# Designing a nanobody against a DUF433 domain-containing protein

This site on a DUF433 domain-containing protein from Alphaproteobacteria places acidic side chains beside a nonpolar helical surface. A binder has to cover the greasy part while giving the carboxylates either polar partners or access to water. All structures and binding effects here come from computation, and only experiments could confirm them.

Target sequence: MLLLKRIVATPGVLGGKPRVDGTRVGVSHILAALAAGDTADEIVEALPWLSHDDIKAALLYGAYSAERPPVQAAE

Starting nanobody: QVQLQESGGGLVQAGGSLRLSCAASGITSGITSMAWYRQTPGKQRERIAIILKSGWAFYVDSVKGRFTISRDDAKNTMYLQMNSLIPEDTAVYYCNLVRRKDGRREEFWGRGTQVTVSS

The predicted pose of the binder on its target:
Amino acid sequence: MLLLKRIVATPGVLGGKPRVDGTRVGVSHILAALAAGDTADEIVEALPWLSHDDIKAALLYGAYSAERPPVQAAE
Amino acid sequence: QVQLQESGGGLVQAGGSLRLSCAASGITSGITSMAWYRQTPGKQRERIAIILKSGWAFYVDSVKGRFTISRDDAKNTMYLQMNSLIPEDTAVYYCNLVRRKDGRREEFWGRGTQVTVSS
């Protein structure tokens, strides 16, 4: 719950997509990197302003979003 | 045995371009990140660009927008496209490769290639 507070969405920043607060690093960027085989250690080494808690927050955000039914589109 | 070979360095006038290459041999799997560092005499080696296995790349502010890192995993080769060069880019450029295998992190370095930017 408290980890999710690290994730924000702001109009005009990354198109309003979820990101790590204080950065332009999107949740989708982190999740895609992990899925492609990057580890949390490697991401934090590459981006030292991120913490492991930021990576956990992105994972938790993804898990929470996956529990919600998709919005049904008319198109 | 892992070996890294840089190429593409040299002398170039300010405003010009160079393309550095780093070919890795003796390695077949486990490469996680590849990076370019540079060093001027009397200063510490500075990481200027890194590219992760996912293709996600990061740059220091001084080169952002001018340099582009890329990797070709089929050839175990990394590139640095250097545009709009300025004399402050003069340095020895080193390629760096991280392999993670069996819980071990291994780091490899090239010999370096000189880039000299004249005004």

Numbering runs sequentially along each chain, without an antibody scheme. Each mutant is made from and compared with the parent, the best design so far.

## L52Y

Q: Binder Leu52, in CDR2, rests against target Asp38, Ile43 and Ala46. What does tyrosine do here?

A: Predicted binding is far weaker, and no reliable pose emerges. The larger ring probably lacks room.

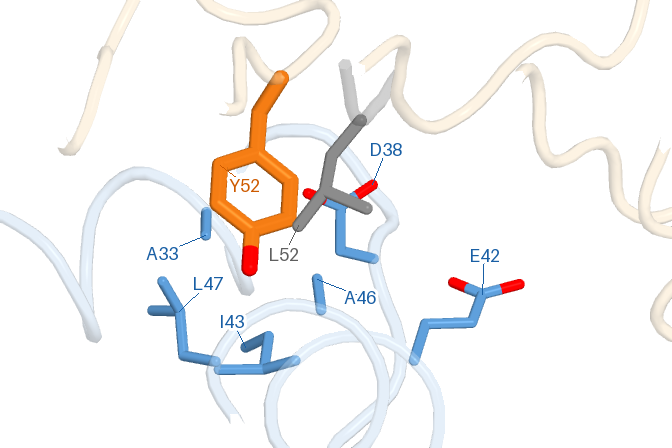
L52Y, with the old side chain gray, the new one orange, and target residues including Asp38, Ile43 and Ala46 blue. Dashes in these pictures mark polar contacts in a single prediction; the text follows the consensus of the predictions, so the two can differ.

## R105E

Q: Binder Arg105, in CDR3, forms a salt bridge with target Glu45. What follows from reversing its charge?

A: The modelled interaction gets weaker. Glu105 sits near Glu45, suggesting repulsion. Binder Arg100 also loses its bridges to target Glu42 and Glu45, although binder Lys53 gains contacts with target Gly37 and Asp38.

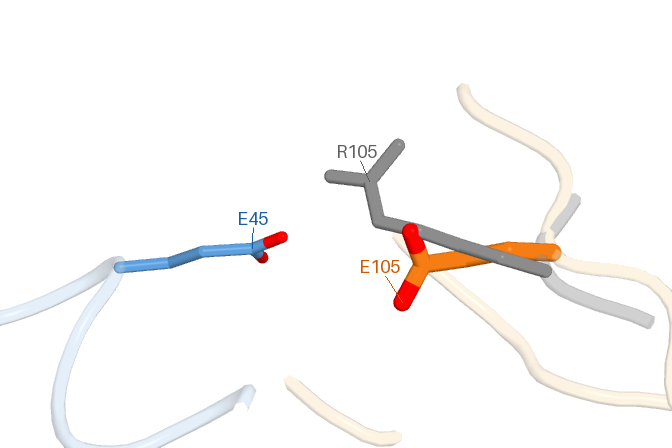
R105E beside target Glu45.

## W56Y

Q: Binder Trp56, in CDR2, touches target Val25, His29, Ile30, Ala33 and Leu47. How does tyrosine compare?

A: It is predicted to be very harmful, leaving no dependable pose. A single ring may cover too little of this mostly nonpolar patch.

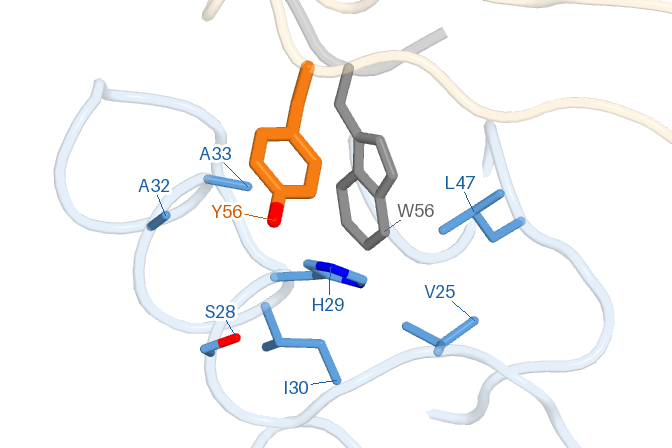
W56Y with target Val25, His29, Ile30, Ala33 and Leu47.

## T32Y

Q: Binder Thr32, in CDR1, lies against target Glu42 and hydrogen-bonds to it. What if it becomes tyrosine?

A: The mutant is expected to be a weaker binder. Tyr32 still touches Glu42 but hydrogen-bonds to target Glu45, while binder Arg100 loses its Glu42 salt bridge. Depriving Glu42 of polar partners may be the cost.

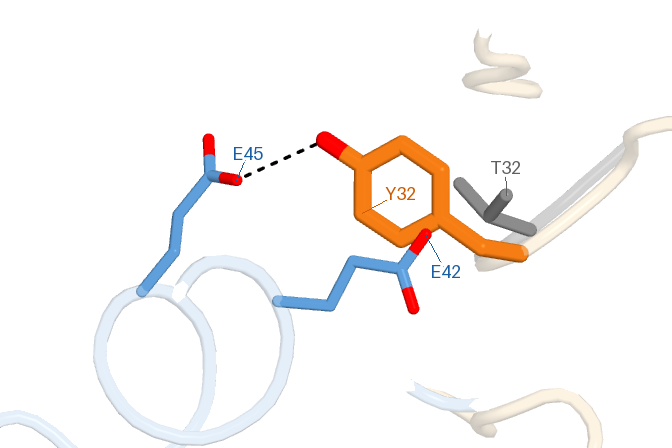
T32Y near target Glu42 and Glu45.

## T32R

Q: Suppose binder Thr32, with its hydrogen bond to target Glu42, becomes arginine instead?

A: Predicted binding is stronger, and this mutant becomes the parent. Arg32 lies along Glu42, forms a salt bridge with it and hydrogen-bonds to the target Gly37 backbone. These links apparently outweigh binder Arg100's lost bridges to target Glu42 and Glu45.

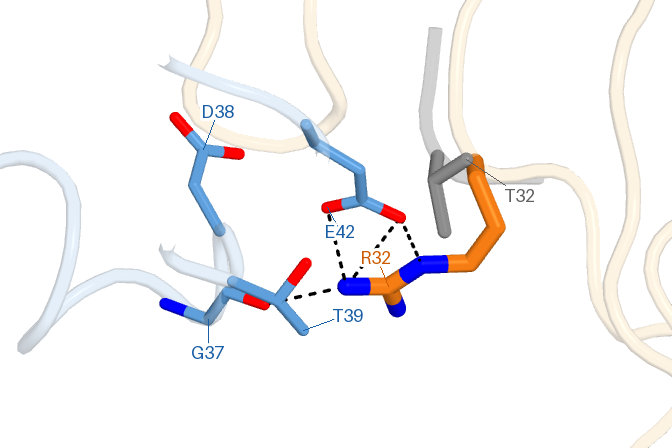
T32R with target Gly37, Asp38, Thr39 and Glu42.

## L52I

Q: Binder Leu52 meets target Asp38, Ile43 and Ala46. How does its isomer, isoleucine, fare?

A: It is far inferior by the score, with no trustworthy pose. Branching nearer the backbone may spoil the fit despite equal size.

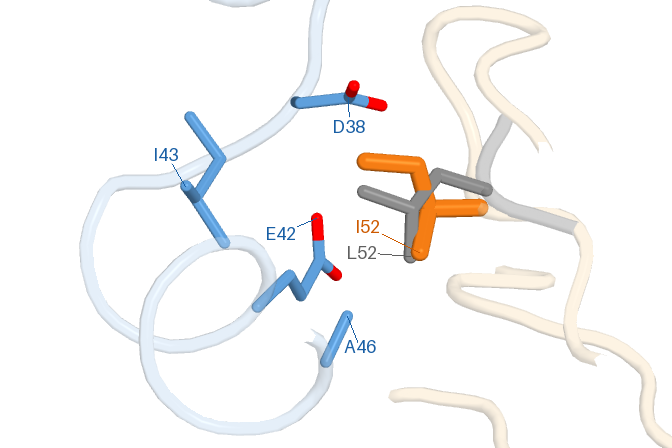
L52I laid onto the parent's pose, near target Asp38, Ile43 and Ala46.

## S54R

Q: Binder Ser54, in CDR2, hydrogen-bonds to target Asp38 through both backbone and side chain. What does arginine bring?

A: The modelled interaction gets much weaker, and the binder cannot be placed with confidence. Arginine complements the charge but is probably too bulky.

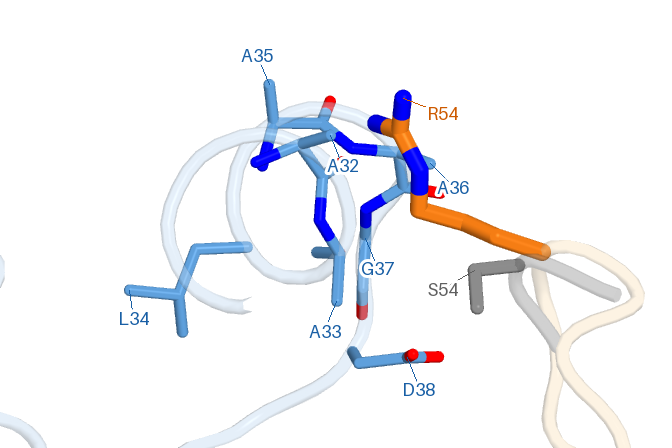
S54R laid onto the parent's pose, beside target Ala32 through Asp38.

## S54I

Q: What if isoleucine replaces binder Ser54, the hydrogen-bond partner of target Asp38?

A: Predicted binding is much weaker, without a credible pose. Isoleucine removes the hydroxyl and adds bulk, and either could matter.

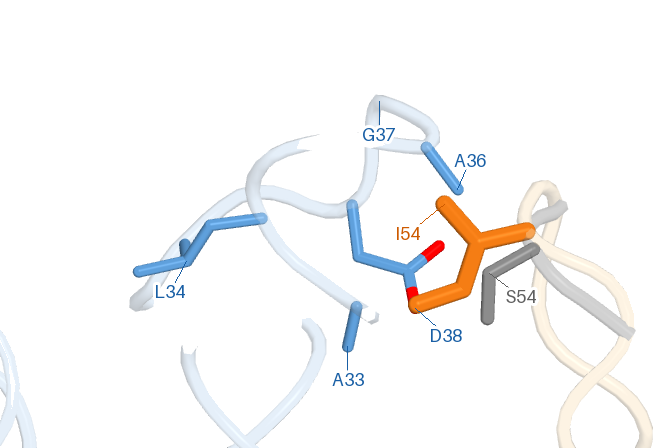
S54I laid onto the parent's pose, near target Ala33, Ala36 and Asp38.

## W56Q

Q: In the current parent, binder Trp56 touches target Ile43 as well as Val25, His29, Ile30, Ala33 and Leu47. What happens with glutamine?

A: This mutant is expected to be a far weaker binder. Gln56 touches only His29, hydrogen-bonding to its backbone. The pose shifts, and binder Lys53 and Ser54 lose their backbone bonds to target Asp38, suggesting that tryptophan also steadies the loop.

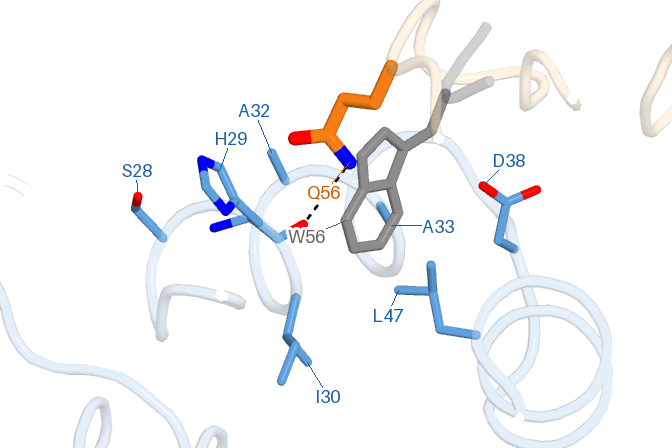
W56Q with target His29, Ala33, Asp38 and Leu47.

## I50R

Q: Binder Ile50, in CDR2, sits against target Ala46. What is the effect of arginine?

A: The mutation is predicted to be very harmful. Arg50 forms a salt bridge with target Glu45, but binder Arg105 loses its own. Target Ala46 also loses a backbone hydrogen bond from binder Arg47 and contact with binder Leu52. The change seems to swap one bridge for another while disturbing the packing.

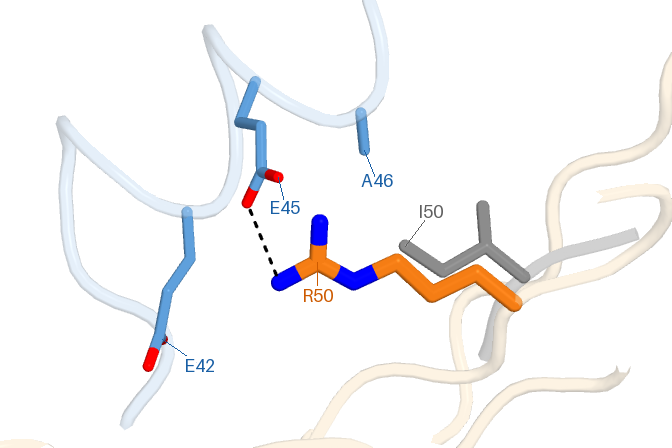
I50R near target Glu42, Glu45 and Ala46.

## F58G

Q: Binder Phe58, in CDR2, covers target Ala46 and Leu47. What if glycine removes the side chain?

A: Predicted binding is weaker. Gly58 only grazes those residues, so lost nonpolar contact is a likely cause. Binder Arg47's hydrogen bond to Ala46 and binder Arg105's bridge to target Glu45 also disappear.

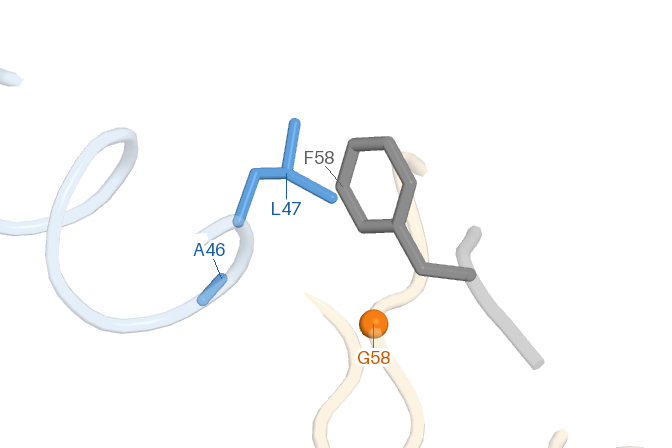
F58G beside target Ala46 and Leu47.

## F58W

Q: And if binder Phe58, against target Ala46 and Leu47, grows into tryptophan?

A: The mutant is inferior by the score. Trp58 keeps Leu47 and reaches target Trp49 but leaves Ala46. The larger ring may fit less comfortably, though the contacts alone do not explain the result.

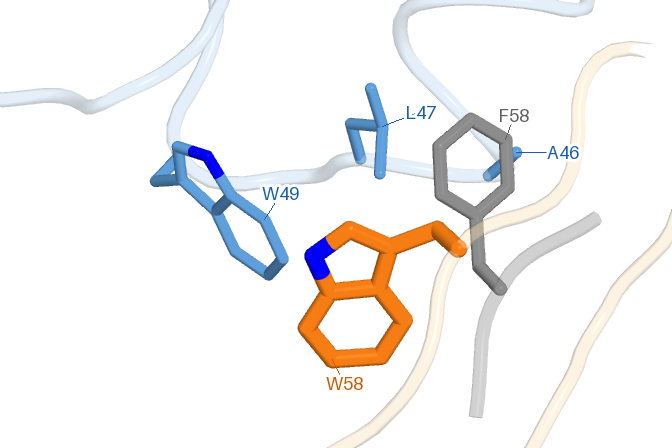
F58W with target Ala46, Leu47 and Trp49.

## W56Y with Arg32 present

Q: Binder Trp56 spans the target patch around Val25, His29 and Leu47. How does tyrosine fare now that the parent carries Arg32?

A: The modelled interaction again gets far weaker, with no reliable placement. Arg32 apparently cannot compensate for the smaller ring.

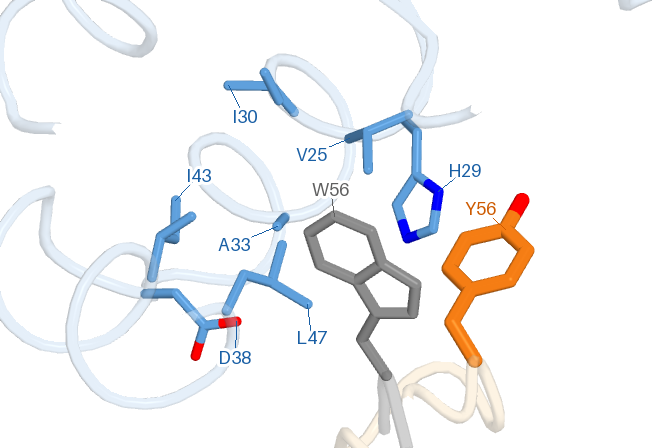
W56Y among target Val25, His29, Ala33, Ile43 and Leu47.

## L52Y with Arg32 present

Q: Binder Leu52 still contacts target Asp38, Ile43 and Ala46. What does tyrosine do in this parent?

A: Predicted binding is again much weaker, and the pose is uncertain. Taken with L52I, this suggests a space suited to leucine's shape.

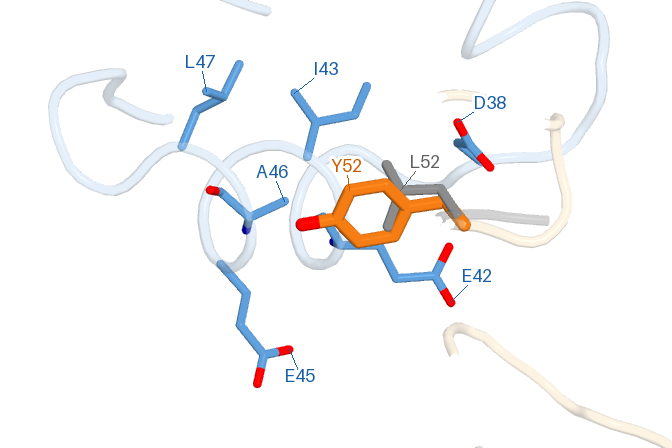
L52Y laid onto the parent's pose, near target Asp38, Ile43 and Ala46.

## S54F

Q: Binder Ser54 hydrogen-bonds to target Asp38. What comes of phenylalanine here?

A: It is far inferior by the score and yields no convincing complex. Like arginine and isoleucine, it is larger than serine and lacks the hydroxyl, so the two explanations remain entangled.

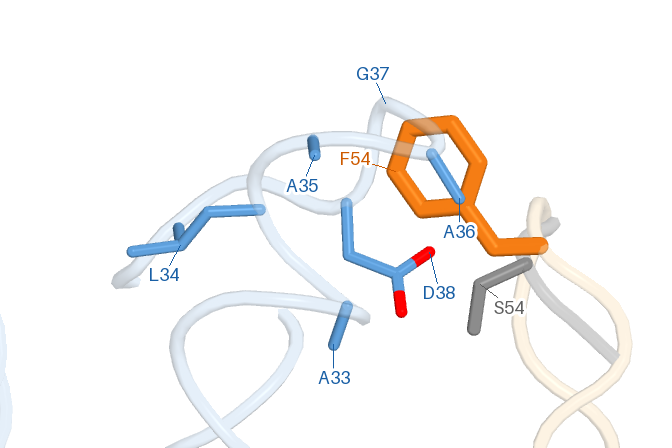
S54F laid onto the parent's pose, beside target Ala33 through Asp38.

## W56N

Q: Binder Trp56 lies across target residues including Val25, Ile43 and Leu47. How does asparagine compare?

A: A much weaker binder is expected. Asn56 leaves the patch and hydrogen-bonds to target Asp38, while binder Lys53 loses its backbone bond there and binder Leu52 loses Ile43. A polar link seems a poor exchange for broad nonpolar burial.

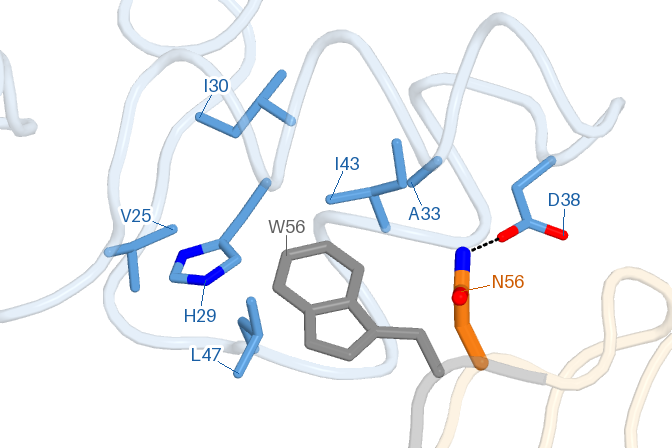
W56N with target Val25, His29, Asp38, Ile43 and Leu47.

## R32K

Q: Binder Arg32 engages target Glu42 and the Gly37 backbone. What happens with lysine, which is also positive?

A: The swap is predicted to be very harmful, and no dependable pose remains. Charge alone appears insufficient; arginine's reach and broad guanidinium group may let it hold both partners.

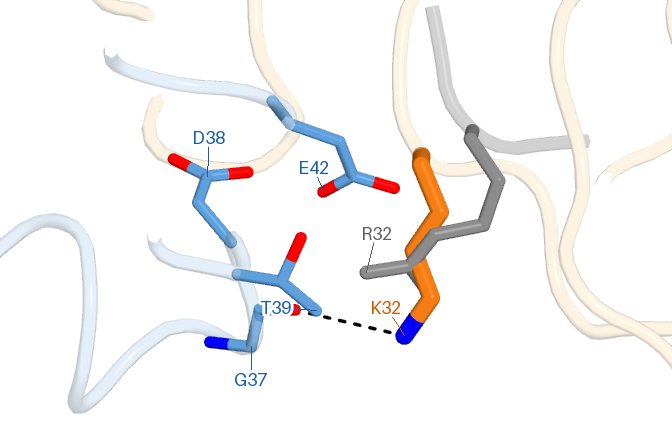
R32K with target Gly37, Asp38, Thr39 and Glu42.

## F58I

Q: Binder Phe58 touches target Ala46 and Leu47. What does isoleucine change?

A: The modelled interaction gets stronger, so F58I joins T32R in the parent. Ile58 touches only Leu47, and no new contact explains the gain. Given the glycine and tryptophan results, a compact nonpolar side chain may simply fit best.

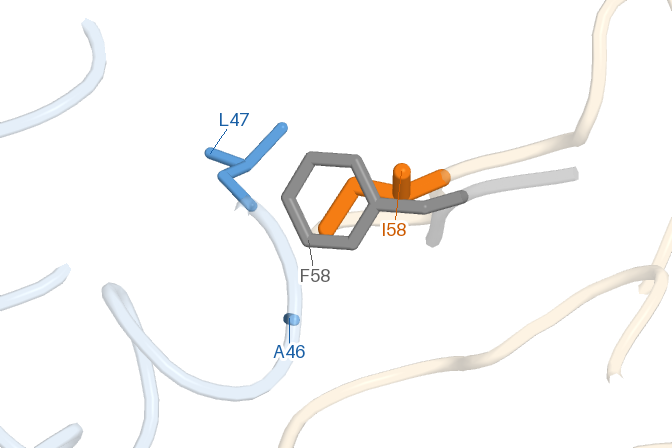
F58I beside target Ala46 and Leu47.

## W56F

Q: Binder Trp56 now contacts target Val25, His29, Ala33, Ile43 and Leu47. What if it becomes phenylalanine?

A: Predicted binding is far weaker, with no trustworthy arrangement. As with tyrosine, one aromatic ring seems unable to replace the larger indole.

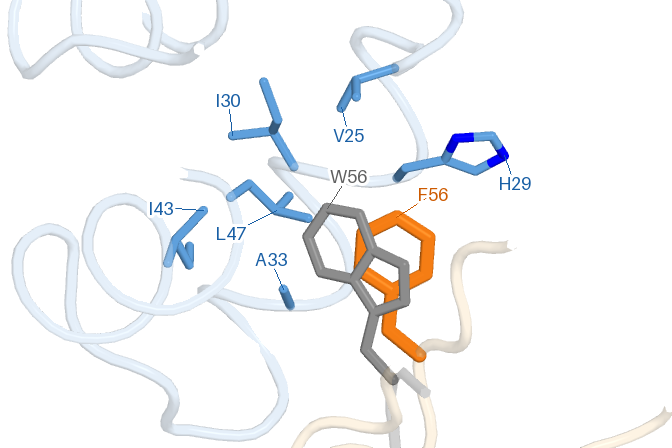
W56F among target Val25, His29, Ala33, Ile43 and Leu47.

## T32R/F58I and what this target wants

The best design overall is T32R/F58I. It is expected to be a stronger binder than the starting nanobody, and its predicted interface carries moderate confidence.

Final nanobody: QVQLQESGGGLVQAGGSLRLSCAASGITSGIRSMAWYRQTPGKQRERIAIILKSGWAIYVDSVKGRFTISRDDAKNTMYLQMNSLIPEDTAVYYCNLVRRKDGRREEFWGRGTQVTVSS

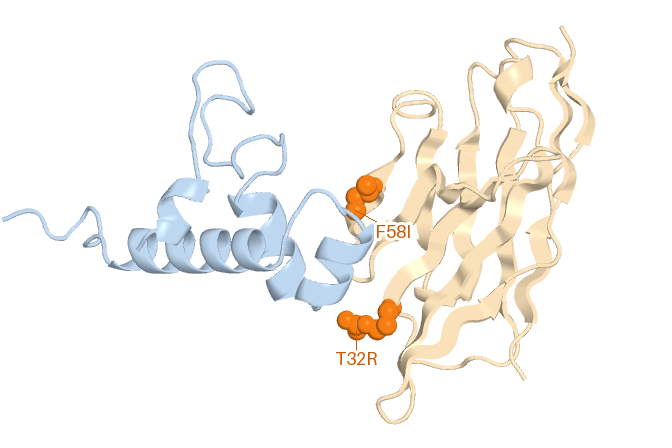
The final complex, target pale blue and binder pale orange, with the T32R/F58I side chains as orange spheres.

The predictions favor a closely fitted CDR2 core: binder Trp56 across the target's nonpolar patch, binder Leu52 against target Ile43 and Ala46, and small, polar binder Ser54 bonded to target Asp38. At binder position 58, they prefer a medium-sized aliphatic side chain against target Leu47.

Around that core, they favor binder Arg32 for target Glu42 and Gly37, and binder Arg105 for target Glu45. The binder's framework Arg47 bonds to the target backbone at Glu45 and Ala46, though no mutant tests it.

The predictions argue against shrinking binder Trp56, reshaping Leu52, enlarging Ser54 or making position 105 acidic. Even on this acidic surface, positive charge appears to need the right geometry, so avoid lysine at binder position 32 and arginine in place of nonpolar Ile50.